# Mutating a minibinder against a bacterial zinc-finger domain protein

The target was a bacterial transcription factor zinc-finger domain-containing protein.

Target sequence: MMVWKKVEAGTLPTEAPVKLWAGNGRGEPCTACEQPILKSQAEYEPQYDGRAPIRLHVGCHGLWEAERRRRGYLPDD

Starting binder sequence: PIRVIITEGGIPARVTIEPNPKTKPVRVLMEGPEKLSSRAFRRLMLRIIEIVKAHRLKVNFTEEELAIPRSN

Here is the predicted structure of the unmutated complex.
Amino acid sequence: MMVWKKVEAGTLPTEAPVKLWAGNGRGEPCTACEQPILKSQAEYEPQYDGRAPIRLHVGCHGLWEAERRRRGYLPDD
Amino acid sequence: PIRVIITEGGIPARVTIEPNPKTKPVRVLMEGPEKLSSRAFRRLMLRIIEIVKAHRLKVNFTEEELAIPRSN
């Protein structure tokens, strides 16, 4: 699955979230890969104003941030 | 809830950890993390893990799971 395609389509946002939540999975679908984030897995939850929250596996979150960085939305290290 | 300020790379992040074992899985709120470099964000998460473990809270993210690919 290609995270960049979902960023291009607008399913995954490119703008900075107002808050970032992290926790254990709750069985809800990952916004990137569409598979459930299991209770045995970690879940990142970037929060936005006026938008439904997204949920990401740790790996999917990393790919999402890498794509945002490639597009210039995050500072390089 | 456990509320701390953790400074990495000279940037303070406000962290709230919910320790209640009867609620949904433990959640960590981070305010200000997008100002951090990837390296500083990784250090922030590692310090959060230390706090979570010190309070005997159950989480499923480890140092290896928090490795974030660098932009390059």

All structures and effects described here were computed rather than measured, with each mutation judged by comparing predicted interfaces.

## Round 1: Arg27Lys

The starting design was the first parent, meaning the best design so far. In its third strand, Arg27 lay against target Trp21 and formed a salt bridge with target Glu45, close to the like charge of target Arg26. Arg27Lys was predicted to be harmless but no improvement, and the parent stayed.

Lysine kept the Trp21 contact and the salt bridge, suggesting that either long, positive side chain could serve. Losing the close approach to Arg26 brought no evident benefit.

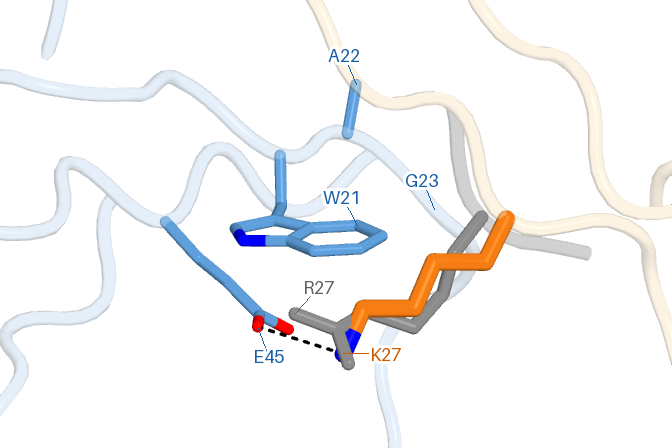
Arg27Lys near target Trp21, Ala22, Gly23 and Glu45, with the old side chain in gray, the new one in orange and target residues in blue. These views use one predicted model apiece and draw its polar contacts as dashes; the description keeps to bonds found in a majority of the models.

## Round 2: Leu29Ile

Leu29Ile altered a residue on the same strand that rested against target Lys19 and Trp21. By the model, this variant was less likely to bind, and it was dropped.

It could not be placed reliably on the target, so its contacts were unknown. Isoleucine branches closer to the backbone than leucine and may have fitted these two side chains less well.

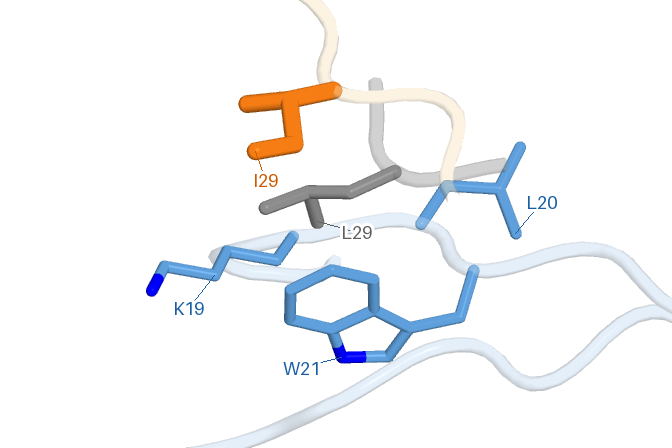
Leu29Ile beside target Lys19, Leu20 and Trp21.

## Round 3: Arg27Pro

Arg27Pro replaced the arginine that touched target Trp21 and paired with Glu45. The mutation was predicted to impair binding and was not kept.

No trustworthy binding arrangement emerged. Unlike the tolerated lysine, proline has no charge and no backbone amide hydrogen, so it may have both forfeited the salt bridge and distorted the strand.

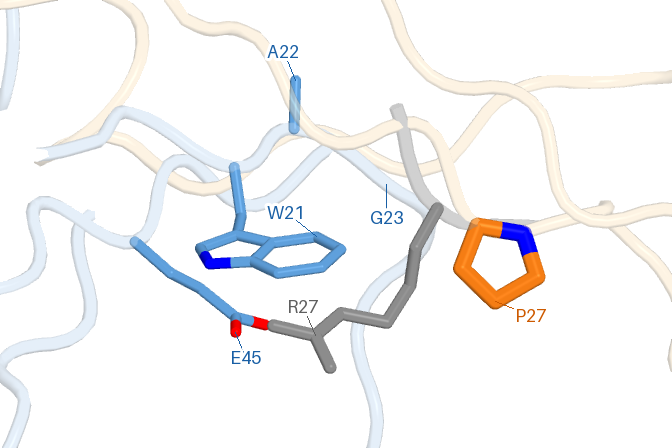
Arg27Pro laid onto the parent's pose, with target Trp21, Ala22, Gly23 and Glu45.

## Round 4: Glu34Arg

In the loop after the third strand, binder Glu34 touched target Ala16. Reversing its charge with Glu34Arg was predicted to be harmful, so glutamate remained.

The variant's placement was uncertain. Glu34 had no salt bridge to the target to lose, and its known contact did not explain the result.

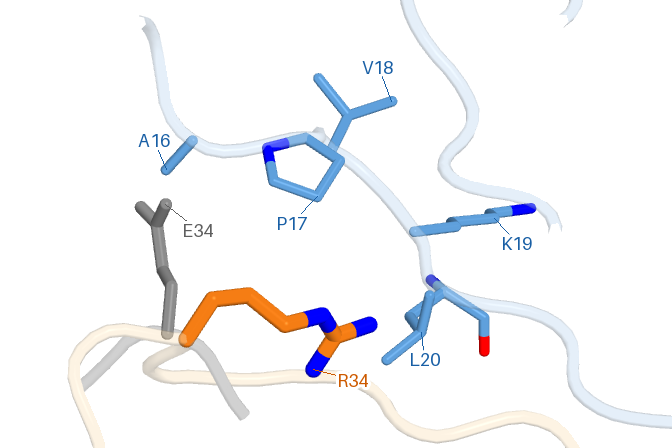
Glu34Arg alongside the target stretch from Ala16 to Leu20.

## Round 5: Ser37Asp

Ser37Asp introduced a negative charge just before the binder's first helix, where serine lay against target Asp77. The model rated the variant less likely to bind, and the parent was retained.

The modelled complex was too doubtful to supply new contacts. Repulsion between the two aspartates was one plausible cause.

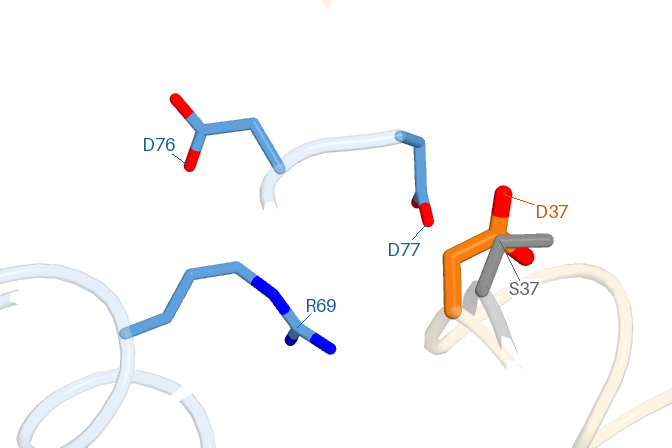
Ser37Asp superimposed on the parent's pose, near target Arg69, Asp76 and Asp77.

## Round 6: Phe61Met

Binder Phe61, in a loop toward the end of the chain, contacted target Gly23 and Ala42. Phe61Met left predicted binding about the same and was not adopted.

Methionine retained the contact with Ala42 but not Gly23. A flexible hydrophobic side chain could apparently stand in for the aromatic ring in this parent.

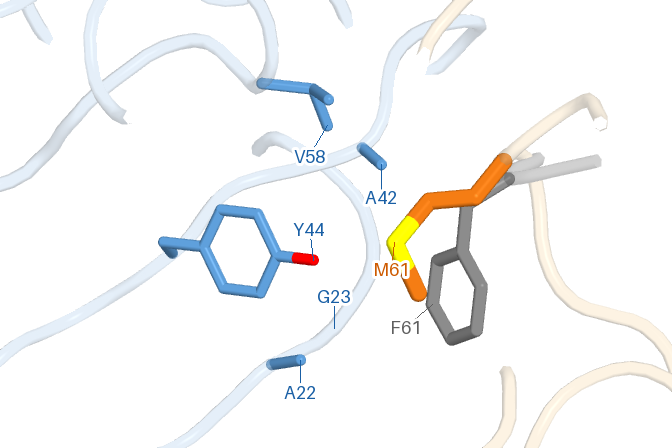
Phe61Met among target Ala22, Gly23, Ala42, Tyr44 and Val58.

## Round 7: Ser37His

Ser37His put a ring in place of the small binder serine next to target Asp77. Binding was predicted to suffer, and the mutation was discarded.

The model found no dependable way to seat this variant. The rigid ring may have been awkward at the entrance to the helix, although no contacts were available to confirm that.

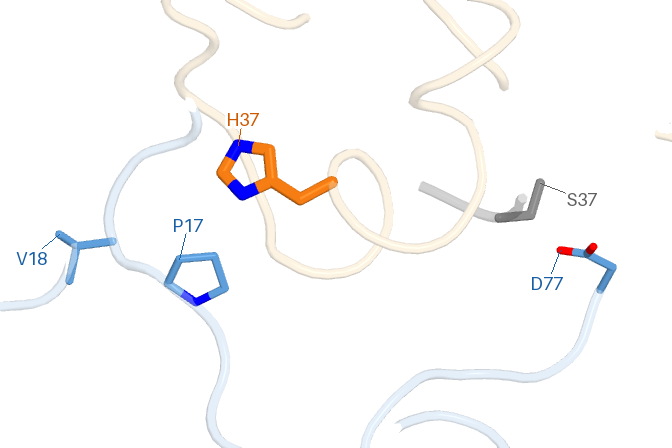
Ser37His laid onto the parent's pose, with target Pro17, Val18 and Asp77.

## Round 8: Pro33Ile

Pro33Ile changed a binder loop residue that leaned on target Leu20. It was predicted to improve binding greatly, and the variant became the parent.

Ile33 still touched Leu20. Further along the binder, Ser38 gained a hydrogen bond to target Glu65, and Arg39 came against target Asp77 as Ser37 eased away from it. Isoleucine probably suited the hydrophobic leucine, while removing proline's backbone constraint may have let the nearby helix settle differently. A mutation can thus alter contacts well beyond its own side chain.

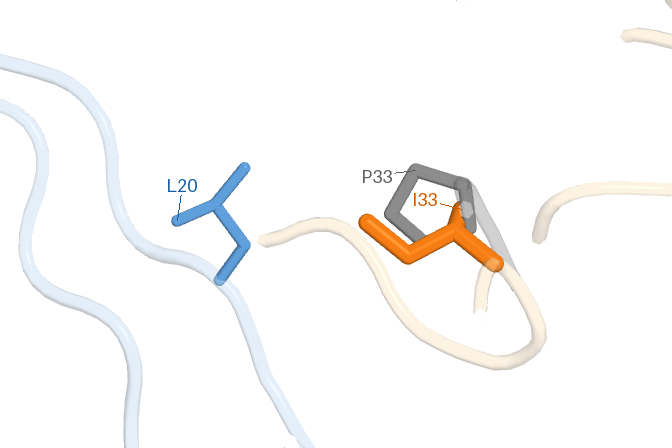
Pro33Ile next to target Leu20.

## Round 9: Val59Leu

With Ile33 in place, Val59Leu lengthened a binder loop residue that had no consistent contact with the target. The resulting design was more likely to bind, by the model, and was carried forward.

Leu59 reached target Gly23. The backbone of binder Lys58 and the side chain of binder Asn60 gained hydrogen bonds to target Asn24, and Asn60 also met target Ser40. The longer side chain may have steadied the loop and positioned its neighbors for these interactions.

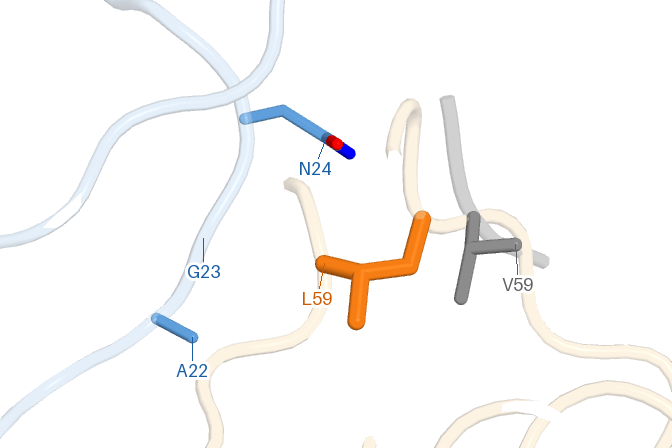
Val59Leu near target Ala22, Gly23 and Asn24.

## Round 10: Ser37Lys

In the parent carrying Ile33 and Leu59, Ser37 only grazed target Pro75, Asp76 and Asp77. Ser37Lys was predicted to be neutral, so serine stayed.

Lysine rested on Pro75 without forming a salt bridge to either aspartate, and binder Asn60 lost a hydrogen bond to the backbone of target Gln41. These changes may have offset each other. A long side chain was tolerated here, but aspartate and histidine had been tested in a different parent, which limited the comparison.

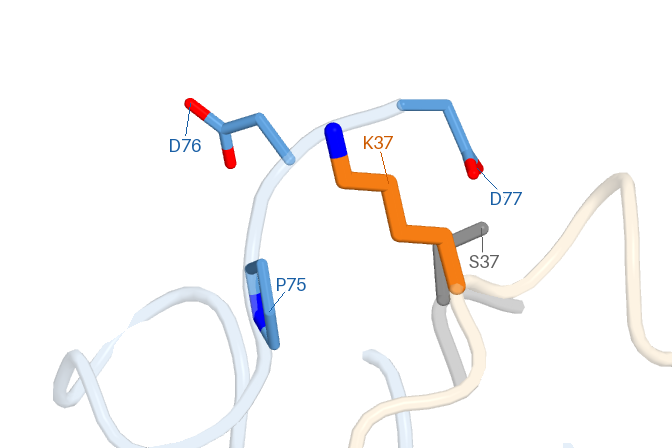
Ser37Lys beside target Pro75, Asp76 and Asp77.

## Round 11: Phe61Lys

By now, binder Phe61 sat against target Ala22, Ala42, Tyr44 and Val58. Phe61Lys was predicted to impair binding and was rejected.

Lysine made no lasting target contact. The adjoining loop also lost the Leu59 contact with target Gly23 and the backbone hydrogen bonds from Lys58 and Asn60 to target Asn24. Together with the earlier tolerance of methionine, this suggested that the largely nonpolar patch needed a hydrophobic partner to anchor the loop.

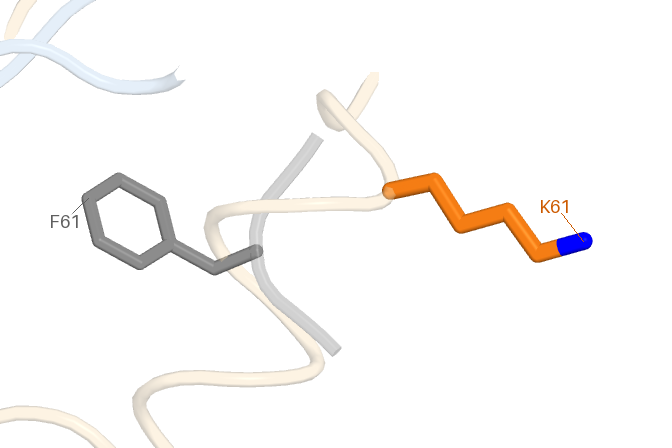
Phe61Lys with the parent binder laid onto the new pose, and no target residue near enough to draw.

## Round 12: Phe41Leu

Phe41Leu shortened a residue in the binder's first helix that touched target Leu20, Tyr44 and His61. The model judged this variant far less likely to bind, and phenylalanine was kept.

Leucine retained Leu20 and Tyr44 but no longer reached His61. Hydrogen bonds from binder Arg39 to target Asp77, and from binder Lys58 and Asn60 to target Asn24, disappeared, although binder Phe61 and Glu65 picked up contacts. Hydrophobic character alone seemed insufficient: the ring's size and shape probably helped set how the whole binder sat.

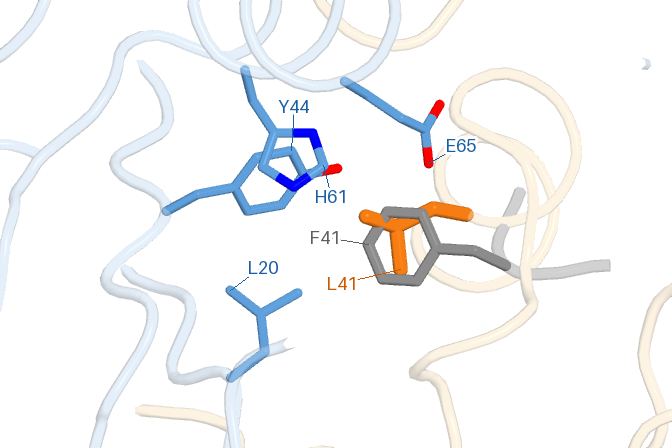
Phe41Leu with target Leu20, Tyr44, His61 and Glu65.

## Round 13: Pro25Asn

Binder Pro25, early in the third strand, lay against target Asn24. Pro25Asn was predicted to be helpful and joined Ile33 and Leu59 in the parent.

Asn25 formed a hydrogen bond with Asn24, which proline's side chain could not do. Elsewhere, binder Glu18 met target Trp21, while binder Asn60 lost its packing against target Ala42 and a hydrogen bond to the backbone of target Gln41. Giving the target's amide a polar partner was a likely source of the gain.

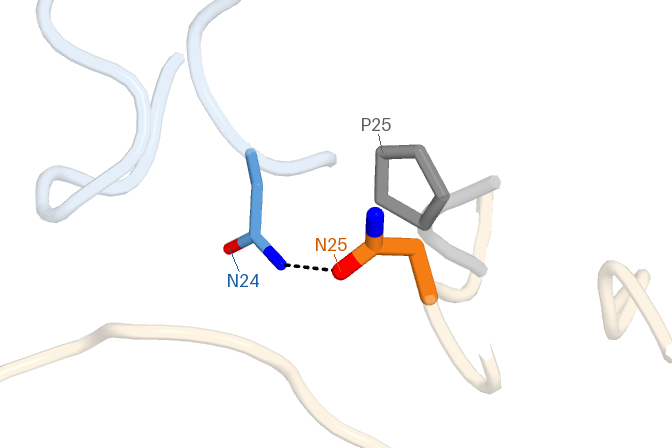
Pro25Asn beside target Asn24.

## Round 14: Met30Ile

Met30Ile changed a binder strand residue that both touched target Leu20 and shared a backbone hydrogen bond with it. Predicted binding was essentially unchanged, and the parent stood.

Isoleucine preserved both interactions, although binder Phe61 lost contact with target Ala22. Backbone pairing does not require one particular side chain, which may explain why another hydrophobic residue suited to strands was accepted.

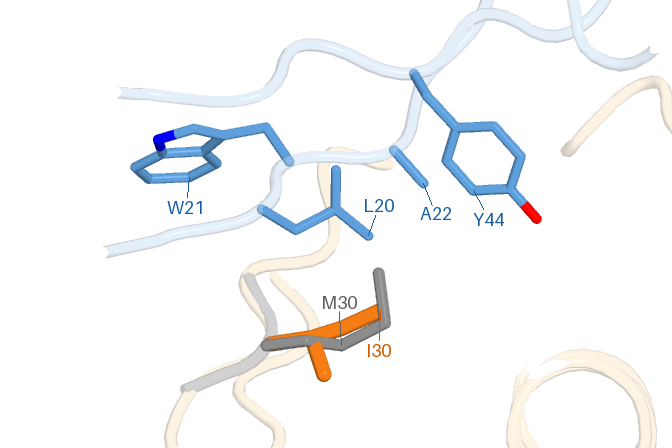
Met30Ile near target Leu20, Trp21, Ala22 and Tyr44.

## Round 15: Arg14Asn

Arg14Asn removed a positive charge from the binder's second strand, at a position with no stable target contact. The mutation was predicted to be harmless, but offered no gain and was left out.

Asparagine did not engage the target either, consistent with a position outside the interface.

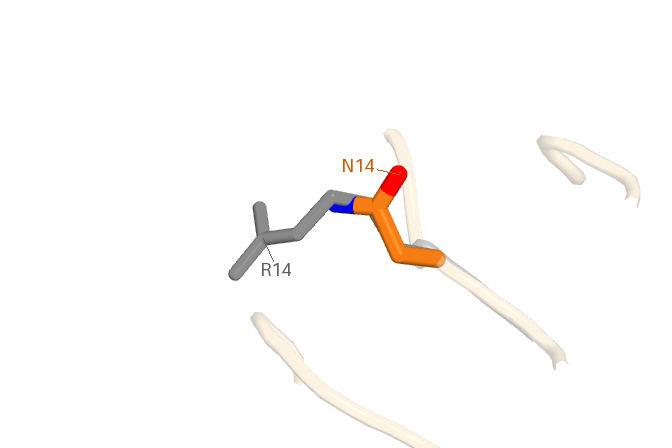
Arg14Asn, with no target residue close enough to be shown.

## Round 16: Met45Trp

Binder Met45, one helical turn beyond Phe41, rested against target Tyr44. Met45Trp was predicted to be very harmful, and methionine was retained.

Tryptophan touched target Ala22 and Tyr44 and formed a hydrogen bond with the latter. However, binder Phe41 lost target His61, and hydrogen bonds from binder Ser38 to target Glu65 and from binder Lys58 to target Asn24 vanished. The bulky ring may have wedged the surfaces apart, gaining local contacts at the expense of the wider fit.

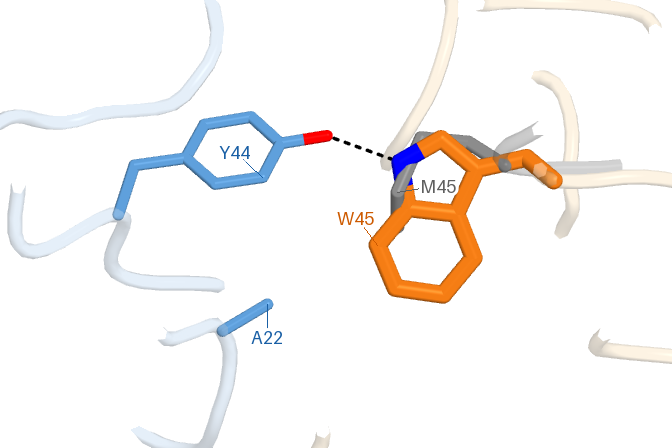
Met45Trp against target Ala22 and Tyr44.

## Round 17: Lys35Trp

Lys35Trp placed a large aromatic group in a binder loop, where lysine only brushed target Pro75. By the model, the variant was about as likely to bind as the parent, which was kept.

Tryptophan likewise only skimmed Pro75. The position was probably too peripheral for added hydrophobic surface to matter.

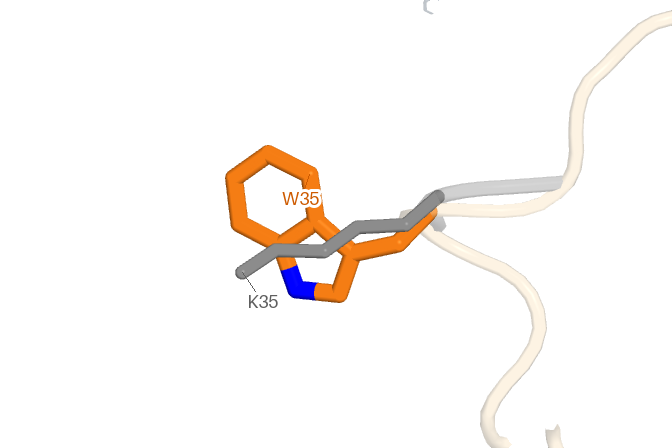
Lys35Trp, with no target residue within drawing range.

## The design with Pro25Asn, Pro33Ile and Val59Leu

The best design overall combined Pro33Ile, Val59Leu and Pro25Asn. By the model, it was far more likely to bind than the starting design, and its interface was predicted with confidence.

Final binder sequence: PIRVIITEGGIPARVTIEPNPKTKNVRVLMEGIEKLSSRAFRRLMLRIIEIVKAHRLKLNFTEEELAIPRSN

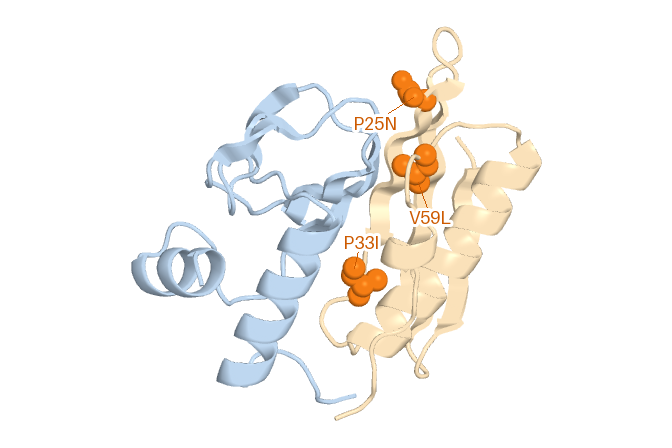
The whole final complex, with the target in pale blue, the binder in pale orange and the side chains from Pro25Asn, Pro33Ile and Val59Leu as orange spheres.

## What this target wants from a binder

The predictions favored a binder strand paired with the target's backbone, through binder Val28 to target Ala22 and binder Met30 to target Leu20. Along that strand, position 27 accepted arginine or lysine opposite target Glu45, position 29 preferred leucine to isoleucine, and position 30 took methionine or isoleucine.

They also favored well-fitted hydrophobic side chains around target Leu20 and Tyr44: isoleucine at binder position 33, phenylalanine at 41 and methionine at 45. In the later loop, leucine suited 59 and phenylalanine suited 61, where methionine was tolerated in the starting design. Hydrogen bonds flanked this core, with binder Asn25, Asn60 and the Lys58 backbone engaging target Asn24, and binder Ser38 engaging target Glu65, Arg69 and Asp77.

The predictions argued most strongly against shrinking binder position 41 to leucine or enlarging 45 to tryptophan. They also disfavored proline at 27, arginine at 34, aspartate or histidine at 37, and lysine at 61, while the mutations tried at the outlying positions 14 and 35 made little difference.